# Reworking a helical minibinder against a YfiR family protein

The target was a YfiR family protein from a Betaproteobacteria bacterium. Its modelled binding site was largely helical, with neighboring strands and loops, and mixed nonpolar side chains with charged ones.

Target sequence: MVIASPTICARRRAMRALAGAVLALACDAERAAPRAQNLSEREIKAAYLFNFTRFAEWPASAFAEPTAPLRLCSLGGGPLDAALKQFEGKSIRDRRLSVRTDVGLDAVADCHLVYVAESEAVRLPAVRAIADRGAMLIVGEGDAAMERGAMIAFRPVERRLGFAVDLPAVRRSGVKLPAQLLALAVEVRQ

Starting binder sequence: MEREVREFLKKVARQLDVFPLLIETERELAEGHKGRFAEIIIRMMELFLEEVEEFVEEMRRRLRR

Predicted structure:
């Protein structure tokens, strides 16, 4: 319930010295809201990344053996690291998820899905060059990331979080995204 | 106006499919994080309802013109 409305503040003006405190709290709450939104957004992005690993299908050639882990990597230290770690070791079909954070370019080749935060966006072309040699999904932030090599990009839509998919790029990677996942995308570039 | 309403309804349908996905993901979280994640989903629902209300308000305004 969005109750930090002007109406609530106006109703409380009759409360003595506490009325002044309420107005101050409303101002403080307004400044804190961007931080709260960032925390929620991080949890939702991590949930999307986990579900991308659940629904996508990598070719058998992407794995050294039938029980090899599925590796979800976050390039460099980033804002989603803590949220992603919550999924470490979870079962994905007949594999376990291995979550690697603070990954450098030298280790990206071992990853099946690589998340690249906005702060690491300059690295996207290098990650993409590595991905072109194997079956790897690259998830970035915003449309600029897709221009730089990301195959899936998070996209704000009004007050919500969505994602866009570059379907030709996903197809070239050899990774399959099912129709159920594609139906959730706000845009699927053909 | 018909095209705008149709496109908005597609957006609504998509969002209604997202919420169950996120709720199912809650099962994978550690017990201490489940309540916080549920609060995040409820906040997303609230923001979505506001978006729907704003769209309906805008469409009604256009009909009055």
């Amino acid at each position: 319930m969005v109750i930090a409305s002007p109406t609530i503040c106006a109703r409380r003006r009759a409360m003595r010295a506490l009325a002044g405190a309420v107005l101050a709290l409303a101002c403080d709450a307004e400044r804190a809201a961007p931080r709260a939104q960032n925390l929620s957004e991080r949890e939702i992005k991590a949930a999307y990344l986990f579900n991308f690993t659940r629904f996508a299908e990598w070719p058998a050639s992407a794995f050294a053996e039938p029980t090899a882990p599925l590796r979800l990597c976050s390039l460099g230290g980033g804002p989603l690291d803590a949220a992603l770690k919550q999924f470490e070791g979870k079962s994905i079909r007949d594999r376990r998820l291995s979550v690697r954070t603070d990954v450098g370019l030298d280790a990206v080749a071992d990853c099946h899905l690589v998340y690249v935060a906005e702060s690491e966006a300059v690295r996207l072309p290098a990650v993409r060059a590595i991905a072109d040699r194997g079956a790897m999904l690259i998830v970035g932030e915003g449309d600029a990331a897709m221009e730089r090599g990301a195959m899936i990009a998070f996209r704000p839509v009004e007050r919500r979080l969505g994602f866009a998919v570059d379907l030709p790029a996903v197809r070239r990677s050899g990774v399959k995204l099912p129709a159920q996942l594609l139906a959730l995308a706000v845009e699927v570039r053909q | 106006m018909e095209r705008e309403v149709r496109e908005f309804l597609k957006k609504v349908a998509r969002q209604l499919d997202v919420f169950p996905l996120l709720i199912e993901t809650e099962r994978e979280l550690a017990e201490g994080h489940k309540g916080r994640f549920a609060e995040i989903i409820i906040r997303m629902m609230e923001l979505f309802l506001e978006e729907v209300e704003e769209f309906v308000e805008e469409m009604r305004r256009r009909l009055r013109r």

Every structure and binding outcome here was computed, with no laboratory measurement behind it. The 65-residue starting binder had no reliable placement on the target. A script chose the changes, applying them to the best design so far, the incumbent.

## I40N

With I40N, predicted binding was compromised. The change swapped a nonpolar side chain in the binder's second helix for a polar amide. Neither version docked convincingly, so contacts could not explain the loss, and the start remained the incumbent.

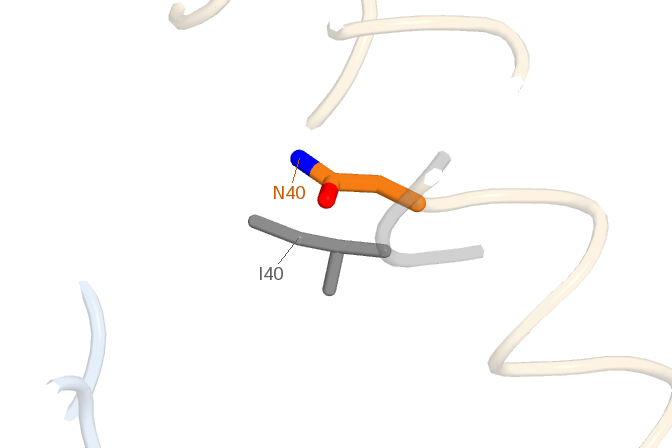
I40N is overlaid with the old side chain in gray and the new in orange, with no target residue (blue in other close-ups) near enough to draw. The close-ups each come from a single predicted structure, whose polar contacts are dashed; a bond that most other predictions lack is treated as absent in the text.

## R36W and R43F

The computed effect of R36W with R43F was detrimental. Two positive charges on the binder's second helix gave way to bulky aromatic rings. With the pose still uncertain, neither change could be singled out, and both were dropped.

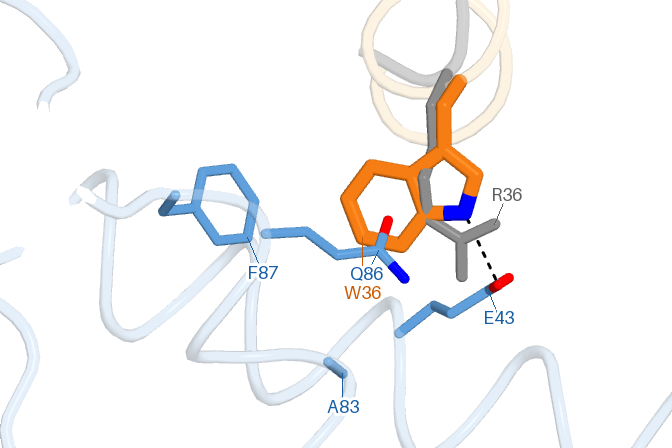
R36W is overlaid near target E43, A83, Q86 and F87.

## L21N and E24W

There was reason to expect weaker binding from L21N with E24W. In the binder's first helix, a leucine became polar and an acid became a large aromatic. No dependable interface emerged to explain the result, and the start stayed.

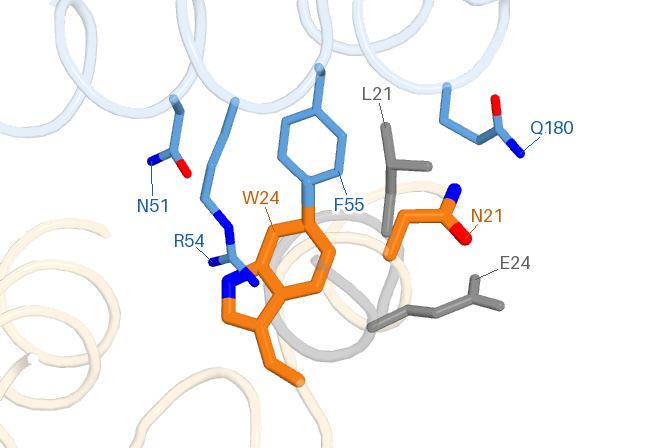
L21N and E24W are overlaid beside target N51, R54, F55 and Q180.

## L29Q

The L29Q mutation lowered predicted affinity. It put a polar glutamine in place of leucine in the loop between the binder's helices. Placement remained unresolved, as did the cause, and the change was discarded.

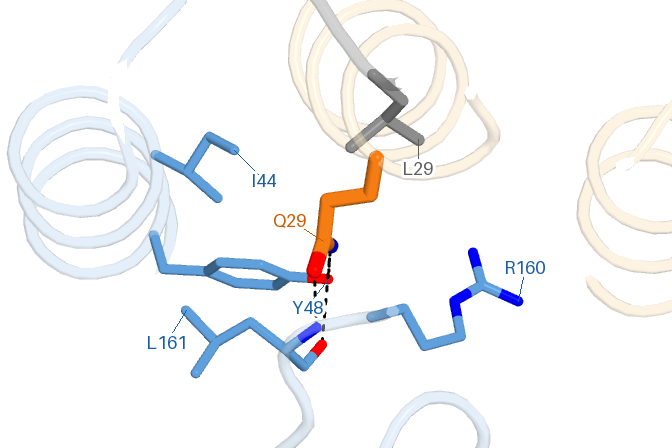
L29Q is overlaid near target I44, Y48, R160 and L161.

## P20E

P20E gave what was predicted to be a far better binder than the incumbent. The design now adopted a credible pose, although the new glutamate, in its first helix, made no lasting contact with the target.

Proline lacks the backbone hydrogen that helical hydrogen bonds need and often kinks a helix. Removing it plausibly let the helix present neighboring side chains to the target. This variant became the incumbent.

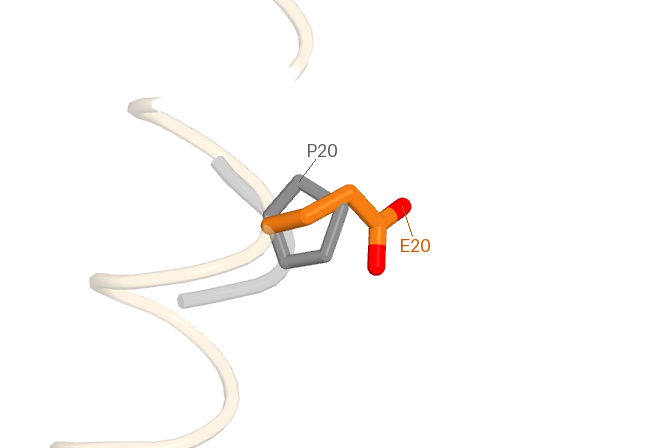
P20E is shown with no target residue near enough to draw.

## F8Y and E51D

For the binder carrying F8Y and E51D, modelled association was strongly disfavored. Binder position 8, in the first helix, had no persistent target contact with either ring. In the second helix, E51 had formed a salt bridge with target R160 while resting against target E158, despite their like charges.

The shorter aspartate bridged to both target R159 and R160, but stopped packing against E158 while staying near its charge. The pose moved, and binder E54 lost its bridge to R159. Reach may have mattered as well as charge, though F8Y could have contributed. Neither change was kept.

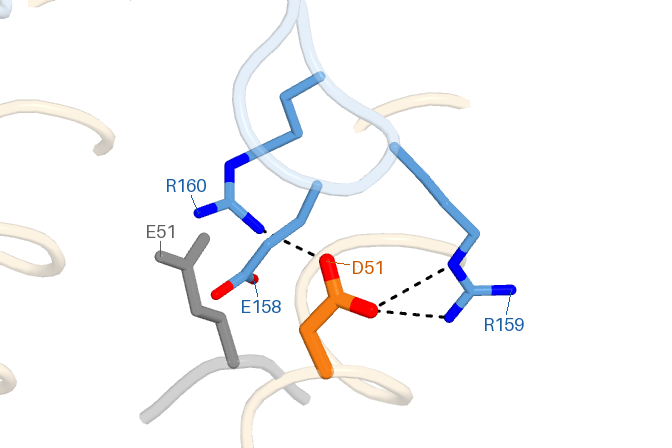
E51D is shown with target E158, R159 and R160.

## E53Y

With E53Y, predicted binding was essentially untouched. Neither glutamate nor tyrosine at this position in the binder's second helix engaged the target consistently, which probably explained the tolerance. The incumbent kept its glutamate.

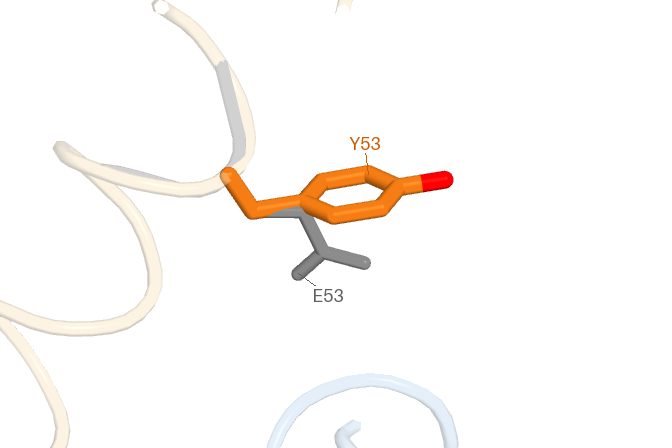
E53Y is overlaid with no target residue in drawing range.

## A13E and Q15E

The modelled effect of A13E with Q15E was unfavorable. Both sat in the binder's first helix, where position 13 had no stable target contact before or after. Binder Q15 had hydrogen-bonded to target R160 and lain against it; glutamate kept the packing and formed a salt bridge.

As the pose shifted, binder K11 gained a bridge to target E158, and binder E51 lost its packing there. The new charge pairs apparently did not offset other costs, and the incumbent stayed.

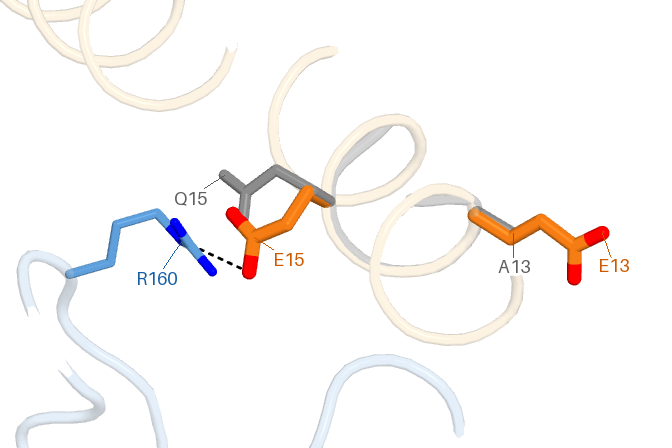
Q15E and A13E are overlaid with target R160.

## F37M

F37M was expected to make binding weaker. In the binder's second helix, the phenylalanine had nestled against target E43, I44 and A47. Methionine only grazed E43 and A47, and binder L22 also lost contact with I44.

New packing appeared between binder E28 and target F87, and between binder R36 and target E43. Even so, a broad, rigid ring seemed to cover this helical surface better than a flexible chain. The phenylalanine was retained.

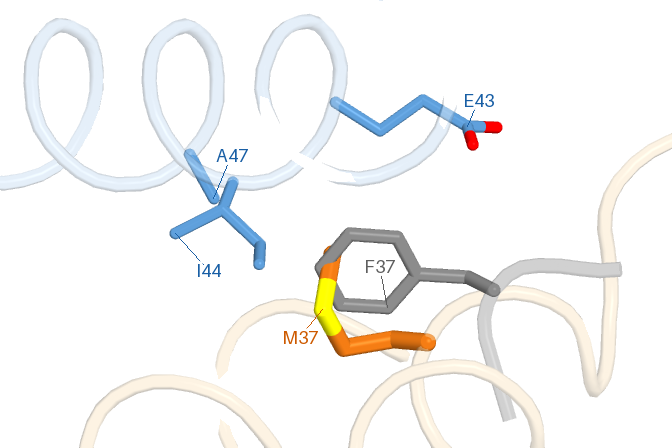
F37M is shown beside target E43, I44 and A47.

## E28I and E51R

Together, E28I and E51R severely compromised predicted affinity. In the binder's first helix, E28 had touched target F50 and made a backbone hydrogen bond with target K90. Isoleucine packed against target F50 and R54 but lacked that bond.

In the second helix, binder R51 paired with target E158 and gave up the bridge to target R160. Binder K11 also paired with E158, and binder D17 settled against target L184. However, binder R14 came near the like-charged R160, while binder L22 and F48 lost their packing on target I44 and R160, respectively. Relieving one repulsion may have unsettled the wider interface, but either change could have been responsible. Both were dropped.

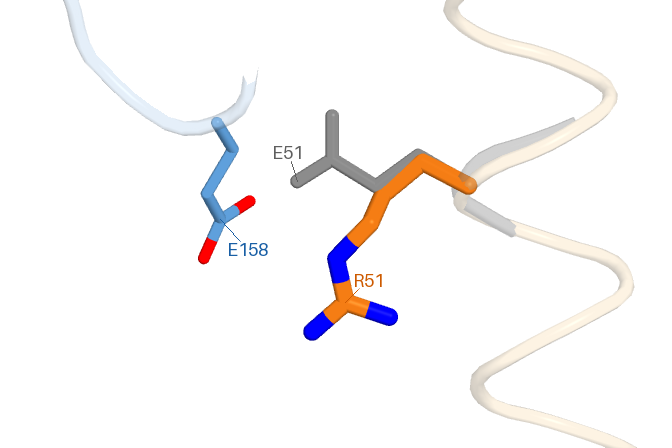
E51R is overlaid next to target E158.

## D17R

D17R yielded a better predicted binder than the incumbent. The aspartate in the binder's first helix had only brushed target L184, whereas arginine packed against it in a shifted pose. Arginine has a long hydrocarbon stem, which may have suited leucine better than a short acid did. D17R was carried forward alongside P20E.

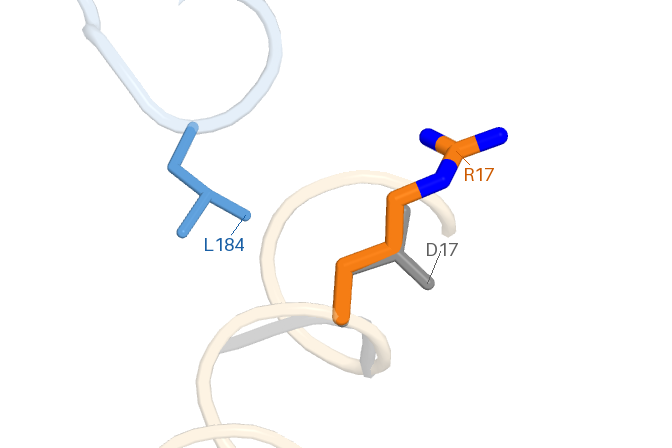
D17R is overlaid beside target L184.

## Q15A and E51D

For the binder carrying Q15A and E51D, computed association was heavily disfavored relative to the incumbent. Alanine removed the hydrogen bond and packing that binder Q15 had offered target R160 from the first helix. On the second, D51 again bridged to target R159 and R160 without packing against the nearby E158.

The pose shifted, and binder F48 came off R160, although binder K11 also moved clear of that like charge. Poorer enclosure of R160 was a plausible cause, with each change's share unknown. The incumbent stood.

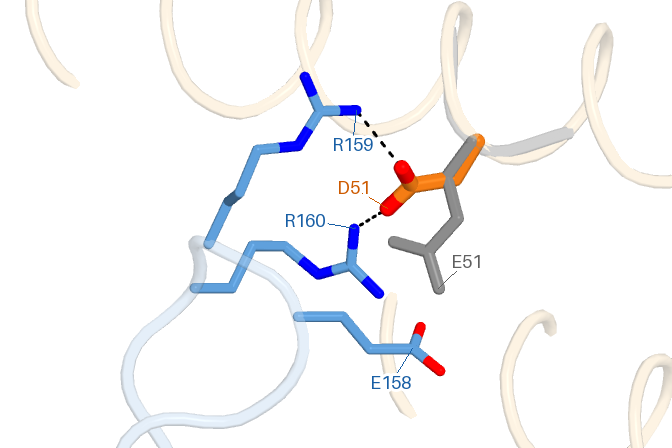
E51D is overlaid among target E158, R159 and R160.

## L22A

With L22A, modelled binding was badly compromised. The leucine in the binder's first helix had rested on target I44, and trimming it to alanine left the design without a trustworthy pose. Its bulk probably helped seat the binder, support its fold, or both. Leucine stayed.

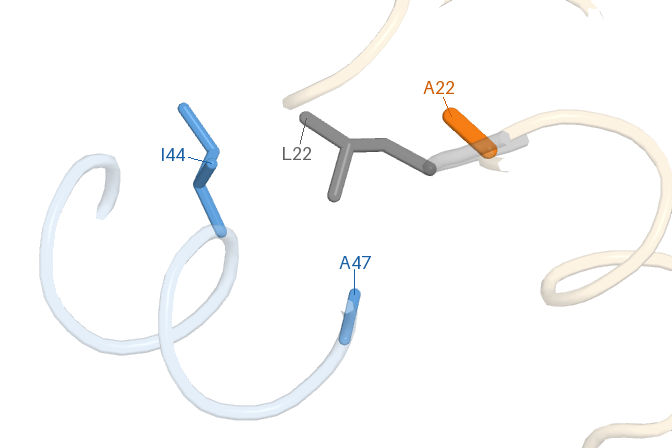
L22A is shown with target I44 and A47.

## I40Y and E54L

The predicted effect of I40Y with E54L was favorable. Both lay in the binder's second helix. I40 had contacted target S40, E43 and I44; the larger tyrosine kept S40 and I44, left E43, and reached E41 and L161. Binder position 54 gave up its salt bridge to target R159 and held no regular contact.

In the adjusted pose, binder E28 gained a salt bridge to target K90, binder A30 a backbone hydrogen bond to target Q86, and binder H33 a hydrogen bond to target E43. Binder K11 moved away from target R160's like charge, while binder R17 and T25 lost packing on target L184 and F87, respectively.

Tyrosine's span from a target helix to a strand may have helped, but the changes were not tested separately. Both joined the incumbent.

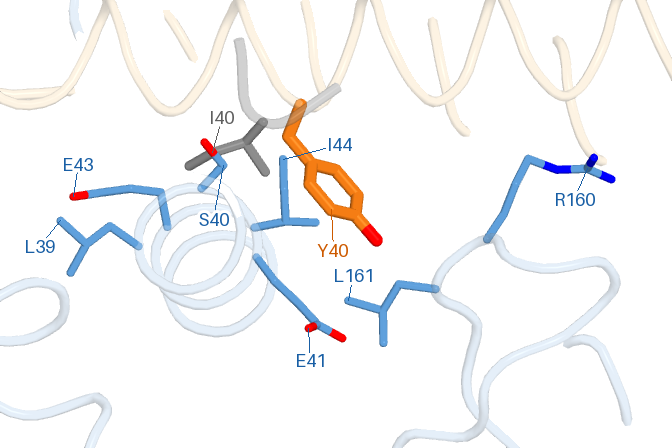
I40Y is shown among target L39, S40, E41, E43, I44, R160 and L161.

## K11F

There was reason to expect much weaker binding from K11F. The lysine in the binder's first helix had scarcely reached target E158. Phenylalanine instead lay against target R160, while binder M44 and F48 lost their packing on that arginine and binder E51 lost its packing on E158.

Binder T25 regained contact with target F87, but the new ring appeared to displace more useful partners around R160. The change was rejected.

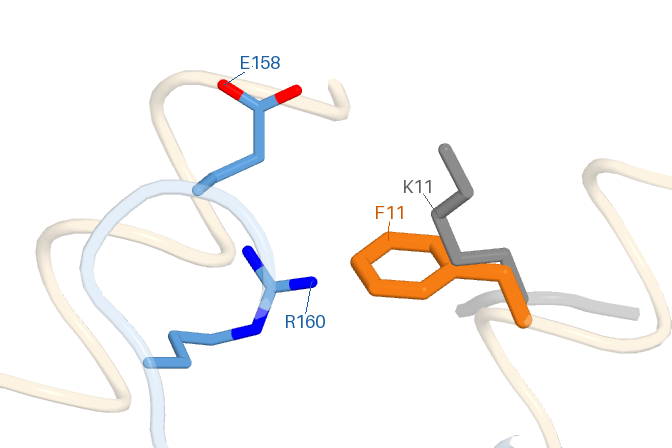
K11F is shown beside target E158 and R160.

## The design with D17R, P20E, I40Y and E54L

The overall best design carried these four changes. It had a confidently modelled interface and was predicted to bind far better than the start.

Final binder sequence: MEREVREFLKKVARQLRVFELLIETERELAEGHKGRFAEYIIRMMELFLEEVELFVEEMRRRLRR

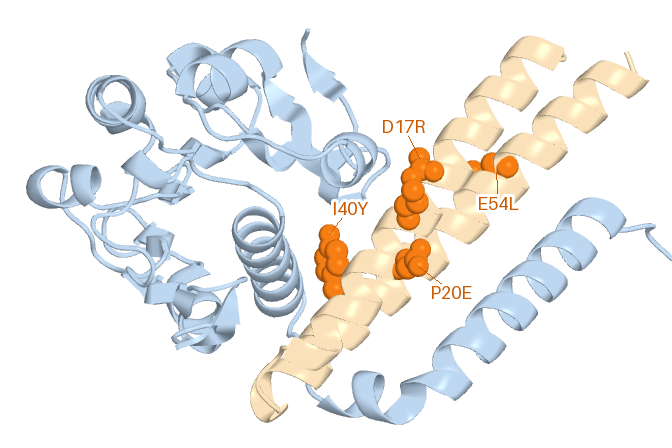
The whole complex shows the target in pale blue and the binder in pale orange, with D17R, P20E, I40Y and E54L as orange spheres.

## What this target wants from a binder

The predictions favored substantial nonpolar side chains around target I44 and A47: leucine over alanine at binder position 22, and phenylalanine over methionine at 37. Tyrosine at binder position 40, introduced with leucine at 54, extended that patch to target L161. Binder R14, V18 and L21 covered target L184. Arginine was preferred to aspartate at binder position 17, although its own contact did not last.

Target R160 was best served by a mixed surround, with binder Q15 hydrogen-bonding, E51 supplying a salt bridge, and M44, L47 and F48 packing against it. Further salt bridges joined binder E28, R36 and E50 to target K90, E43 and R159, respectively.

The predictions argued against proline at binder position 20 and phenylalanine at 11. Every variant that replaced binder Q15 or E51 also fared worse, though always with a second change. Above all, they discouraged trading established packing for an extra salt bridge or aromatic contact.